# Shaping a minibinder against OpS6

The target is the C-terminal domain of OpS6, a glutathione S-transferase-like protein from Beauveria bassiana. Its site is mostly helical, mixing nonpolar and aromatic side chains with lysines and arginines.

Target sequence: SLQDKSLARAWLHLQMSAQAPVIGYKVWMGRTYDASQIVSANEFLTLEIKRVLGVLDKHLAKMGGPYLLGSKVSYADLAFVPHYMMLPLFVPDYDPATEYPHFAAWLAALKERPAVKKIAATKAALA

Starting 78-residue binder: GEEEFYKELDKLRQKLEEAESEEELLEAVSKFKSKMLEKFDDSDDEKSEIRFLQFMLPFIEIMATDYYDVLHRKVLKQ

In silico complex, binder last:
């Protein structure tokens, strides 16, 4: 529907303005500087990554899910998957399930989709 | 398909490289967002999901390299 398209666009905007830039900057800084030069920046960007997880978790708790727009998956959900599939690389030694259980359940459900499994398997084979 | 996909990524990379202000960087990303929305409609079959995910994968690398390289080299000049 037009309302669903509008809501999906708002979530895609969050993905492109909050998820991708924060994670991207954390990766860029790690490639550019020695770890000792960026301790504070790393900590700040890690907190920002976690803040965005919290935004998603709060919405999912309120909606009941299982997906961002309701019962049907959309590109609003899928847009977050490539970055969040790699979350252990970006925030090592962190399991979000305790702090953000609705986010964790949402990501787990997305990872079980055949399309996501196929992309994950292709990426692993090329690594 | 795949050719159209690489064309859009090449356009984004070129626009980022040509950018001389943060506003131009944001506009390049915004145009890429708009093209993604145009290409990916209500279709929810597995092939459409795979195509969308494949399109989003290179965006990880662009936001970790090209965007910040240009921002720091040309815009912040520090």
């Amino acid at each position: 529907s037009l309302q669903d398209k509008s809501l999906a666009r708002a979530w895609l905007h969050l993905q492109m303005s909050a998820q991708a830039p924060v994670i991207g900057y954390k990766v860029w800084m790690g490639r550019t500087y020695d770890a000792s030069q960026i301790v504070s920046a790393n900590e700040f960007l890690t907190l920002e990554i976690k803040r965005v997880l919290g935004v998603l978790d709060k919405h999912l708790a309120k909606m009941g899910g299982p997906y961002l727009l309701g019962s049907k998956v959309s590109y609003a959900d899928l847009a977050f998957v490539p970055h969040y599939m790699m979350l252990p690389l970006f925030v090592p030694d962190y399991d979000p399930a305790t702090e953000y259980p609705h986010f964790a359940a949402w990501l787990a459900a997305l990872k079980e989709r055949p399309a996501v499994k196929k992309i994950a398997a292709t990426k692993a084979a090329l690594a | 398909g795949e050719e159209e996909f690489y064309k859009e990524l090449d356009k984004l990379r070129q626009k980022l490289e040509e950018a001389e202000s943060e506003e131009e960087l944001l506009e390049a990303v915004s145009k890429f967002k708009s093209k993604m929305l145009e290409k990916f409609d209500d279709s929810d079959d597995e092939k459409s999901e795979i195509r969308f995910l494949q399109f989003m994968l290179p965006f990880i690398e662009i936001m970790a390299t090209d965007y910040y390289d240009v921002l720091h080299r040309k815009v912040l000049k520090q």

All structures and outcomes here are computed predictions, with no binding measurements behind them. Each round makes substitutions in the incumbent, the best binder so far, and is judged against it.

## Leu53Phe/Phe59Ala

In the binder's third helix, Leu53 nestles among target Leu78, Val81, Pro82, Ala115, Val116 and Ile119, while Phe59 covers target Met16 and Ala20. What happens when one grows and the other shrinks?

The result is a large predicted loss, with no reliable placement of the binder. Crowding at 53, lost coverage at 59, or both could be responsible.

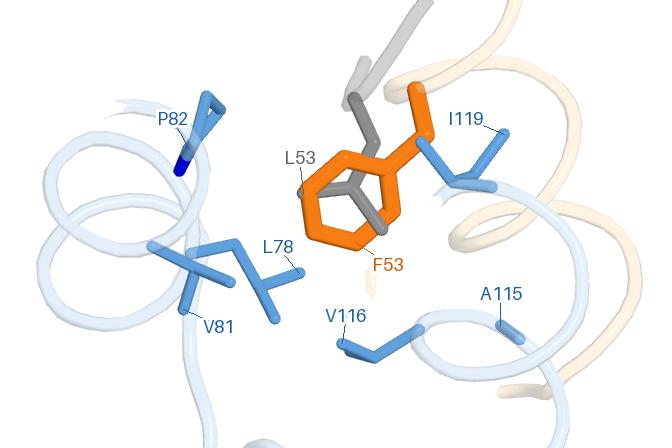
Leu53Phe beside target Leu78, Pro82 and Ile119, with the old side chain gray, the new one orange and target residues blue. Each close-up shows one of several predicted models, with close polar atoms joined by dashes; the description keeps to bonds found in a majority of the models.

## Glu49Trp

Glu49, in the same helix, forms a salt bridge with target Arg113 and touches target Leu78 and Ala115. How does tryptophan fare here?

It is predicted to destabilize the complex severely, leaving the pose uncertain. Tryptophan cannot supply the negative charge, which probably matters.

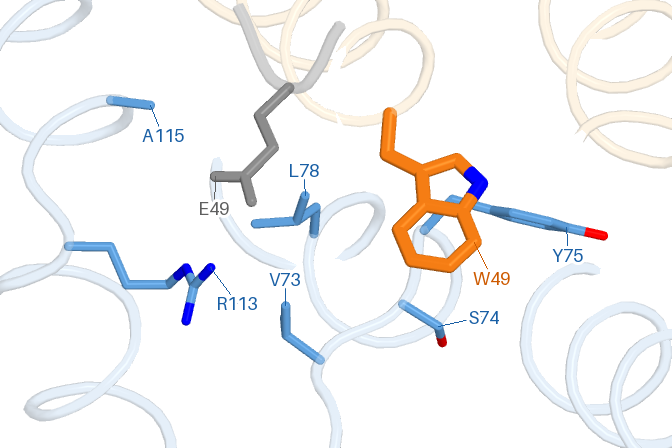
Glu49Trp near target Leu78, Arg113 and Ala115.

## Asp44Glu/Glu49Asp

Loop residue Asp44 touches target Lys72, and Glu49 pairs with target Arg113. What if the two acids trade lengths?

Predicted affinity is far lower, and no dependable pose emerges. Aspartate may fall short of the arginine, though the loop substitution could also contribute.

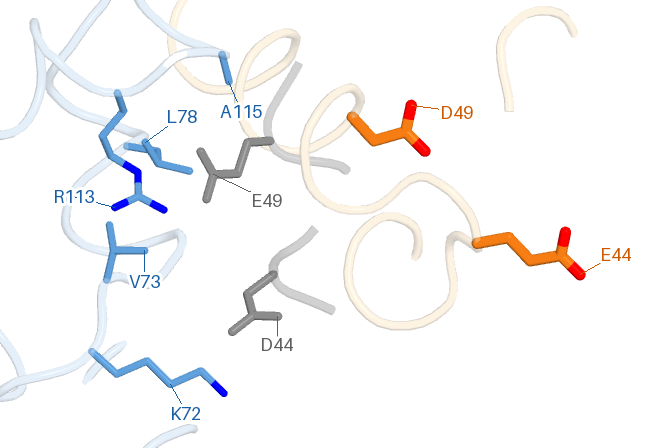
Asp44Glu/Glu49Asp, overlaid on the earlier pose, near target Lys72 and Arg113.

## Lys33Glu/Leu57Ser

Lys33, in the second helix, rests against target Met16, and Leu57, in the third, against target Ile119. What follows from reversing a charge and introducing a small polar residue?

The variant scores far below the incumbent, without a trustworthy pose. Both substitutions plausibly weaken nonpolar contact, but their effects cannot be separated.

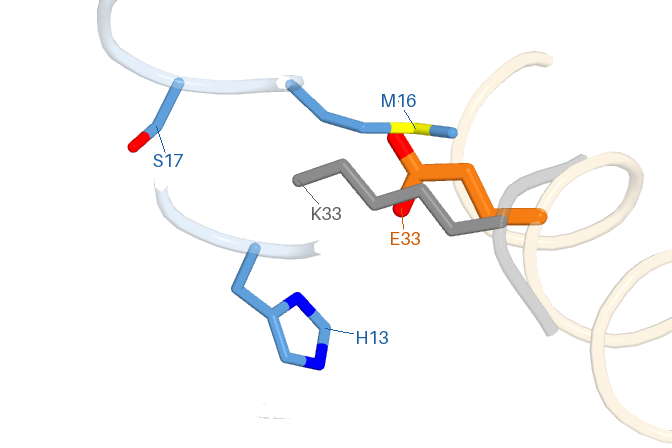
Lys33Glu near target His13, Met16 and Ser17.

## Phe32Met/Glu49Arg

Phe32, in the second helix, meets target Met16, while Glu49 pairs with target Arg113. How do methionine and arginine compare?

They bring a large predicted loss and an unresolved binding position. Repulsion from target Arg113 is a likely cause, although losing the ring at 32 may also count.

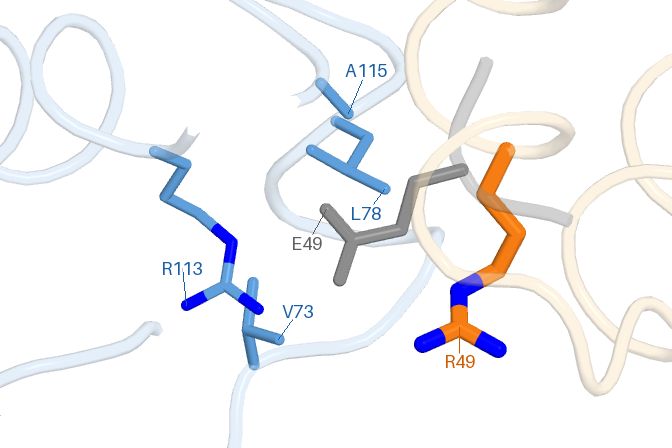
Glu49Arg, overlaid on the earlier pose, near target Leu78 and Arg113.

## Glu46Asp/Gln54His

Along the third helix, Glu46 touches target Ala115 and Gln54 touches target Ile119. What do a shorter acid and a histidine do?

Predicted affinity is lower. His54 retains its neighbor, but Asp46 makes no lasting contact, and binder Met56 and Leu57 lose target Ala79 and Ile119, respectively. The helix may sit less snugly.

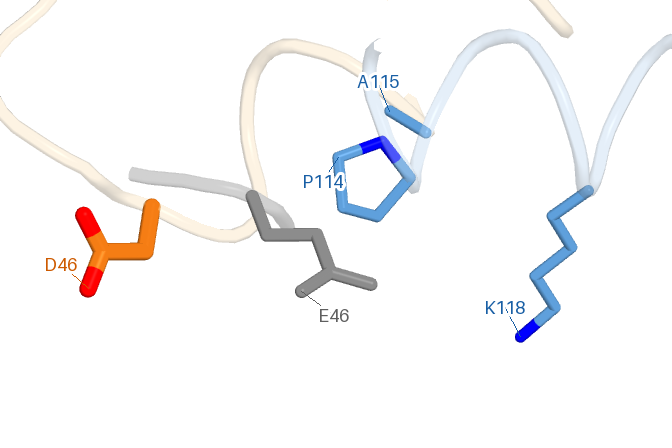
Glu46Asp near target Pro114, Ala115 and Lys118.

## Glu49Phe

What if phenylalanine takes over from Glu49, the partner of target Arg113?

The predicted loss is again large, and the pose unreliable. Taken together, the variants at 49 suggest that both glutamate's charge and its reach matter.

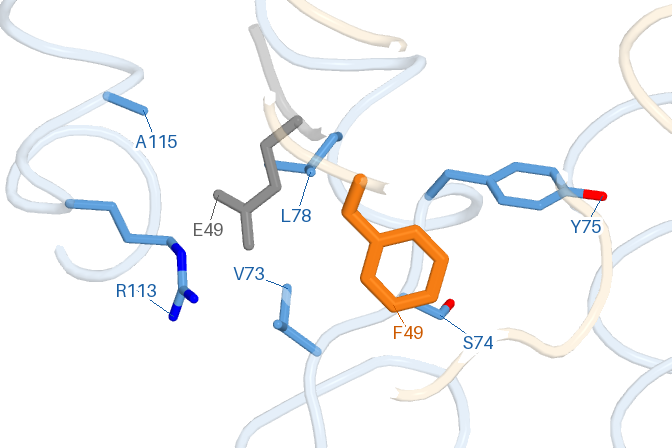
Glu49Phe near target Tyr75, Leu78 and Arg113.

## Leu53Phe

Leu53 occupies the nonpolar pocket around target Leu78, Pro82 and Ile119. How does phenylalanine do with no accompanying substitution?

It scores far below the incumbent and yields no convincing pose. The ring is probably too bulky, and it suffices to explain the earlier loss with Phe59Ala, whose own effect remains unknown.

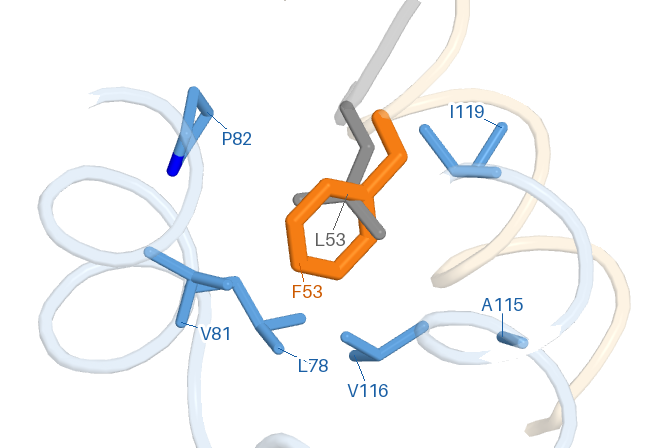
Leu53Phe among target Leu78, Val81, Pro82, Ala115, Val116 and Ile119.

## Lys33Met/Asp42Thr

Lys33 lies against target Met16, and loop residue Asp42 grazes target Lys72. What comes of removing both charges?

Predicted affinity is about unchanged, so the incumbent stays. Met33 keeps its neighbor and Thr42 meets target Ser74, while binder Leu57 and Phe59 lose target Ile119 and Met16, respectively. Neither charge appears essential.

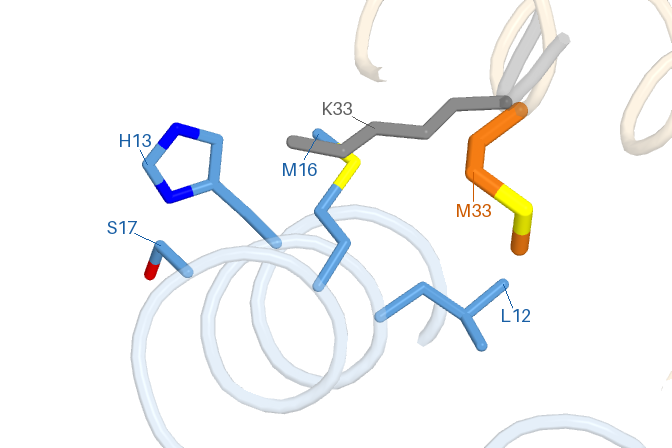
Lys33Met near target Leu12, His13 and Met16.

## Glu61Asp

Glu61, in the third helix, forms a salt bridge with target Arg31. Does its length matter?

The variant scores level with the incumbent and is not kept. Asp61 loses the bridge, while binder Asp42 picks up target Tyr75. This ion pair seems to contribute little.

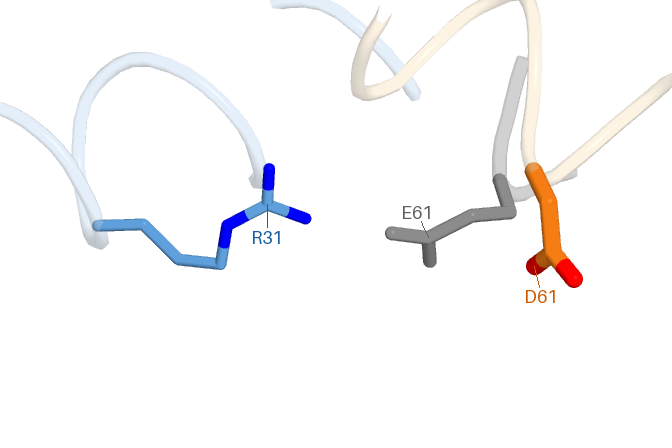
Glu61Asp beside target Arg31.

## Met63Val

Met63, also in the third helix, covers target Ala20 and Pro21. What does a short, branched side chain do there?

It is predicted to destabilize the complex. Valine only brushes the alanine and misses the proline, suggesting that this surface needs a longer reach.

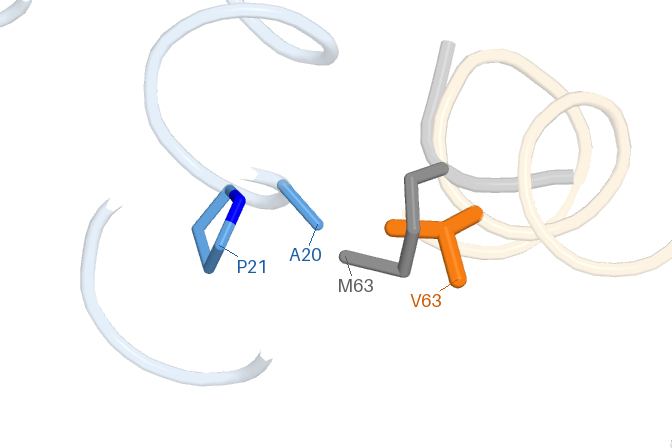
Met63Val beside target Ala20 and Pro21.

## Leu37Arg

Leu37, in the second helix, contacts target Arg9 and Leu12. How does arginine compare?

The outcome is a predicted loss. Arg37 keeps those neighbors and adds target Tyr75, but probably suffers repulsion from the nearby target Arg9. Binder Met56 also loses target Ala79.

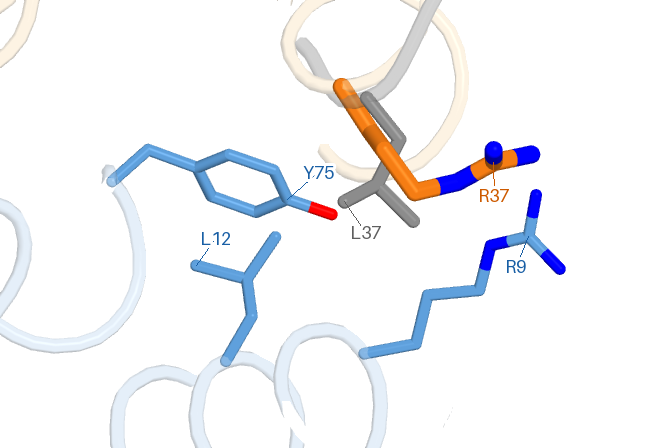
Leu37Arg among target Arg9, Leu12 and Tyr75.

## Ile60Tyr

Ile60, midway along the third helix, sits against target Pro82 and His83. What does tyrosine change?

Predicted affinity holds steady, as does the incumbent. Tyr60 keeps those contacts, reaches target Ala20, and hydrogen-bonds to target Gln15 and the Ala79 backbone. Contacts lost by binder Leu53, Met56 and Phe59 may cancel the benefit.

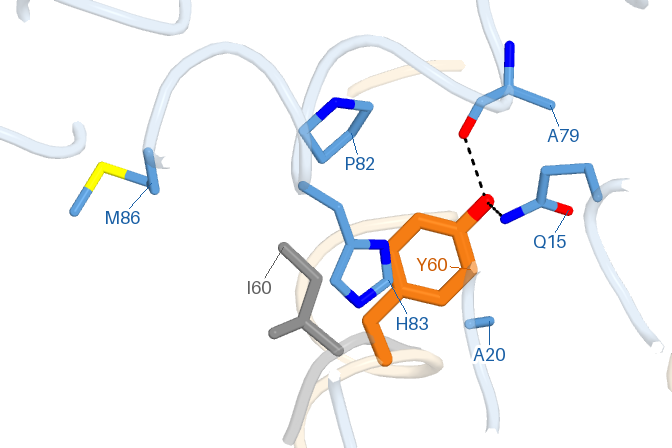
Ile60Tyr among target Gln15, Ala79, Pro82 and His83.

## Leu37Ala/Tyr68Gly

Leu37 touches target Arg9 and Leu12. Tyr68, in the third helix, lies against target Gly24, Tyr25 and Trp28 and hydrogen-bonds to the target Pro21 backbone. What happens when both are cut back?

The pair gives a predicted gain and becomes the incumbent. Both new residues make only glancing contact, but binder Tyr67 now meets target Pro21, binder Leu71 meets target Tyr25, and binder Asp69 trades its hydrogen bond with target Trp28 for packing. Less bulk may let the helix settle differently, though neither substitution can be credited alone.

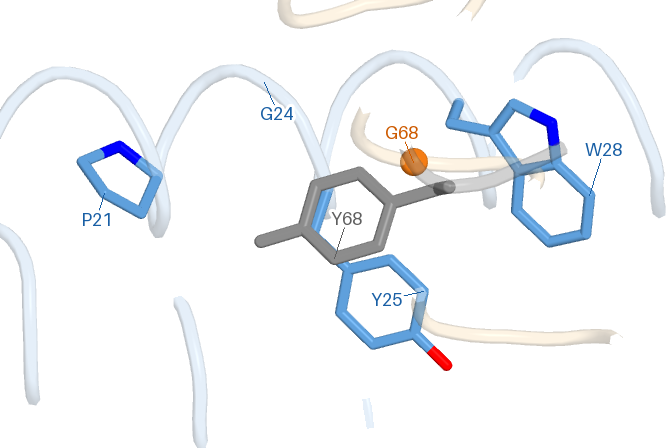
Tyr68Gly near target Pro21, Gly24, Tyr25 and Trp28.

## Ile50Glu

Ile50, early in the third helix, touches target Ala115. How does an acid fare in its place?

Predicted affinity is higher, and the substitution is carried forward. Glu50 forms a salt bridge with target Lys118, while binder Glu46 loses its own bridge to that lysine. Position 50 may be better placed for the pairing, outweighing some packing lost by binder Glu49 and Leu53.

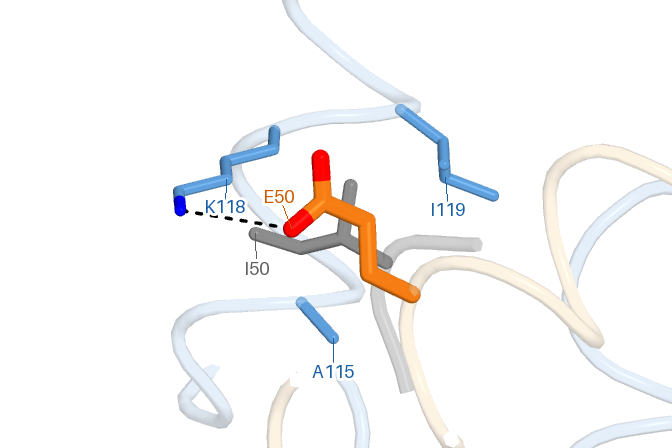
Ile50Glu near target Ala115, Lys118 and Ile119.

## Val29Ile/Asp69Glu

In the incumbent, second-helix Val29 touches target Met16, and Asp69 touches target Trp28. What if each gains a carbon?

The pair is predicted to stabilize the complex and forms the new incumbent. Both keep their partners, and binder Ala64 loses target Gly24, so the contacts offer no clear explanation. Either longer side chain might fit more closely.

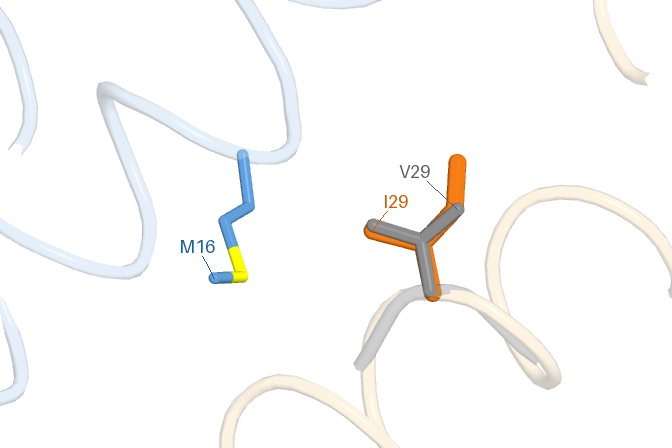
Val29Ile beside target Met16.

## Asp41Glu

Loop residue Asp41 touches target Lys5, pairs with target Arg9 and hydrogen-bonds to target Tyr75. What does a longer acid do?

There is no appreciable predicted change, and Asp41 stays. Glutamate preserves the salt bridge and touches the tyrosine without the hydrogen bond, so charge may matter more than length here.

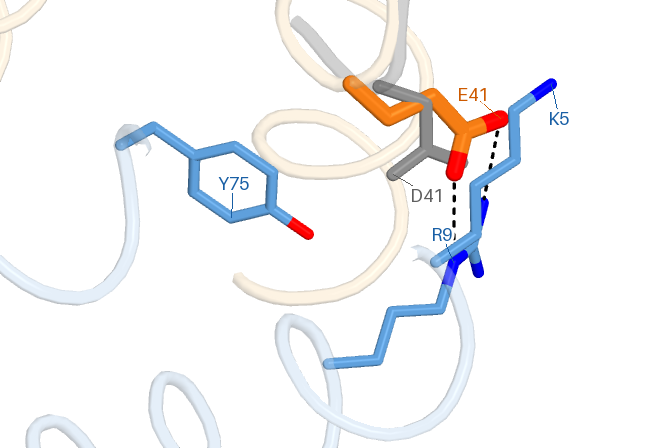
Asp41Glu among target Lys5, Arg9 and Tyr75.

## Ala64Thr

Ala64, in the third helix, faces target Val27. How does threonine compare?

It scores below the incumbent. Thr64 adds contact with target Gly24, but binder Glu61 loses its bridge to target Arg31. Since that bridge seemed dispensable earlier, crowding by the branched side chain is the likelier cause.

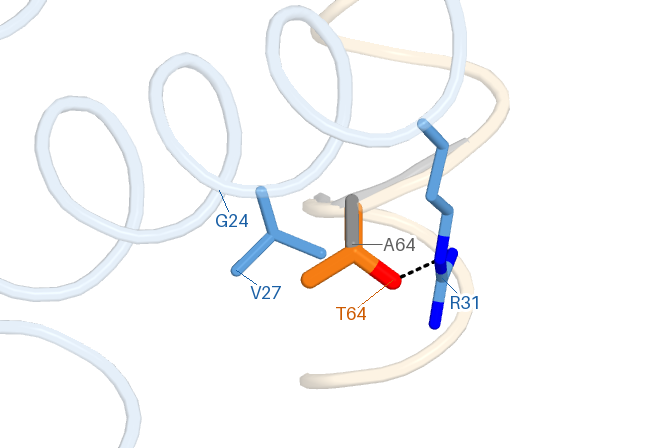
Ala64Thr near target Gly24, Val27 and Arg31.

## Lys33Leu/Gly68Phe

Lys33 now contacts target Leu12, His13 and Met16, while Gly68 skims target Tyr25 and Trp28. What do leucine and phenylalanine bring?

Predicted affinity is much lower. Phe68 spans target Pro21, Gly24, Tyr25 and Trp28, but Leu33 loses target His13, and binder Phe32, Met56 and Phe59 all lose target Met16. Despite some new contacts elsewhere, either substitution may shift the binder off that central methionine.

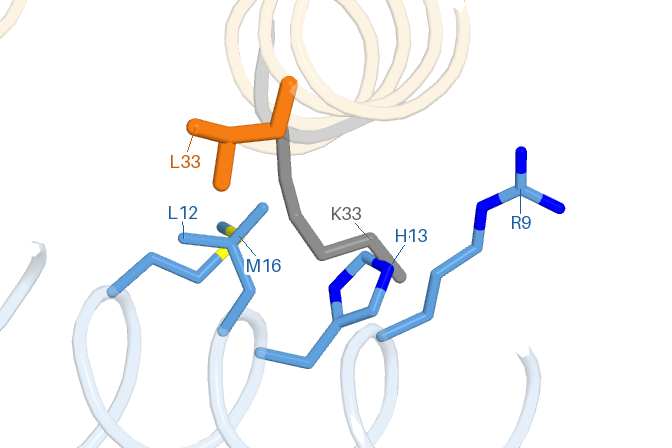
Lys33Leu near target Leu12, His13 and Met16.

## The resulting binder

The best design carries Val29Ile/Leu37Ala/Ile50Glu/Tyr68Gly/Asp69Glu. It scores far above the starting binder, with a confidently predicted interface.

Final sequence: GEEEFYKELDKLRQKLEEAESEEELLEAISKFKSKMAEKFDDSDDEKSEERFLQFMLPFIEIMATDYGEVLHRKVLKQ

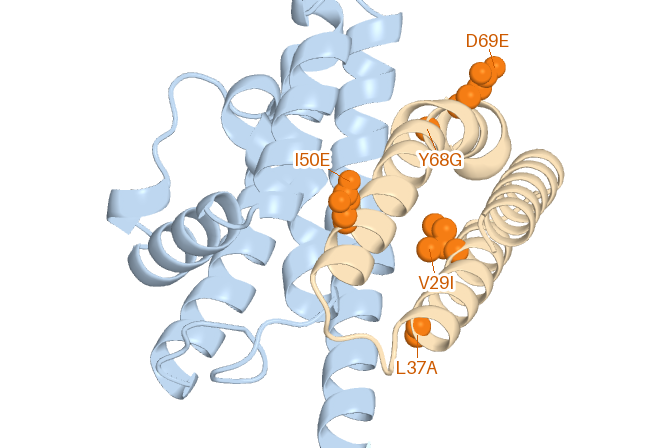
The final complex, with the target pale blue, the binder pale orange and side chains that differ from the start as orange spheres.

## What this target asks of a binder

The predictions favor a nonpolar center, with binder Ile29, Phe32, Met56 and Phe59 around target Met16, and binder Phe52 and Leu53 by target Leu78. Position 53 suits leucine over phenylalanine, 63 suits a long side chain such as methionine, and 60 accepts isoleucine or tyrosine.

Around that center, they favor binder acids facing the target's positive charges: glutamate at 49 for Arg113, glutamate at 50 for Lys118, and either acid at 41 for Arg9.

They also favor alanine at 64 and, as a pair, small residues at 37 and 68, with binder Tyr67, Glu69, Leu71 and His72 covering the surface around target Pro21, Tyr25 and Trp28. The changes to avoid are replacing Glu49, placing positive charge beside target Arg9, and adding bulk that gains local contacts while disturbing the central packing.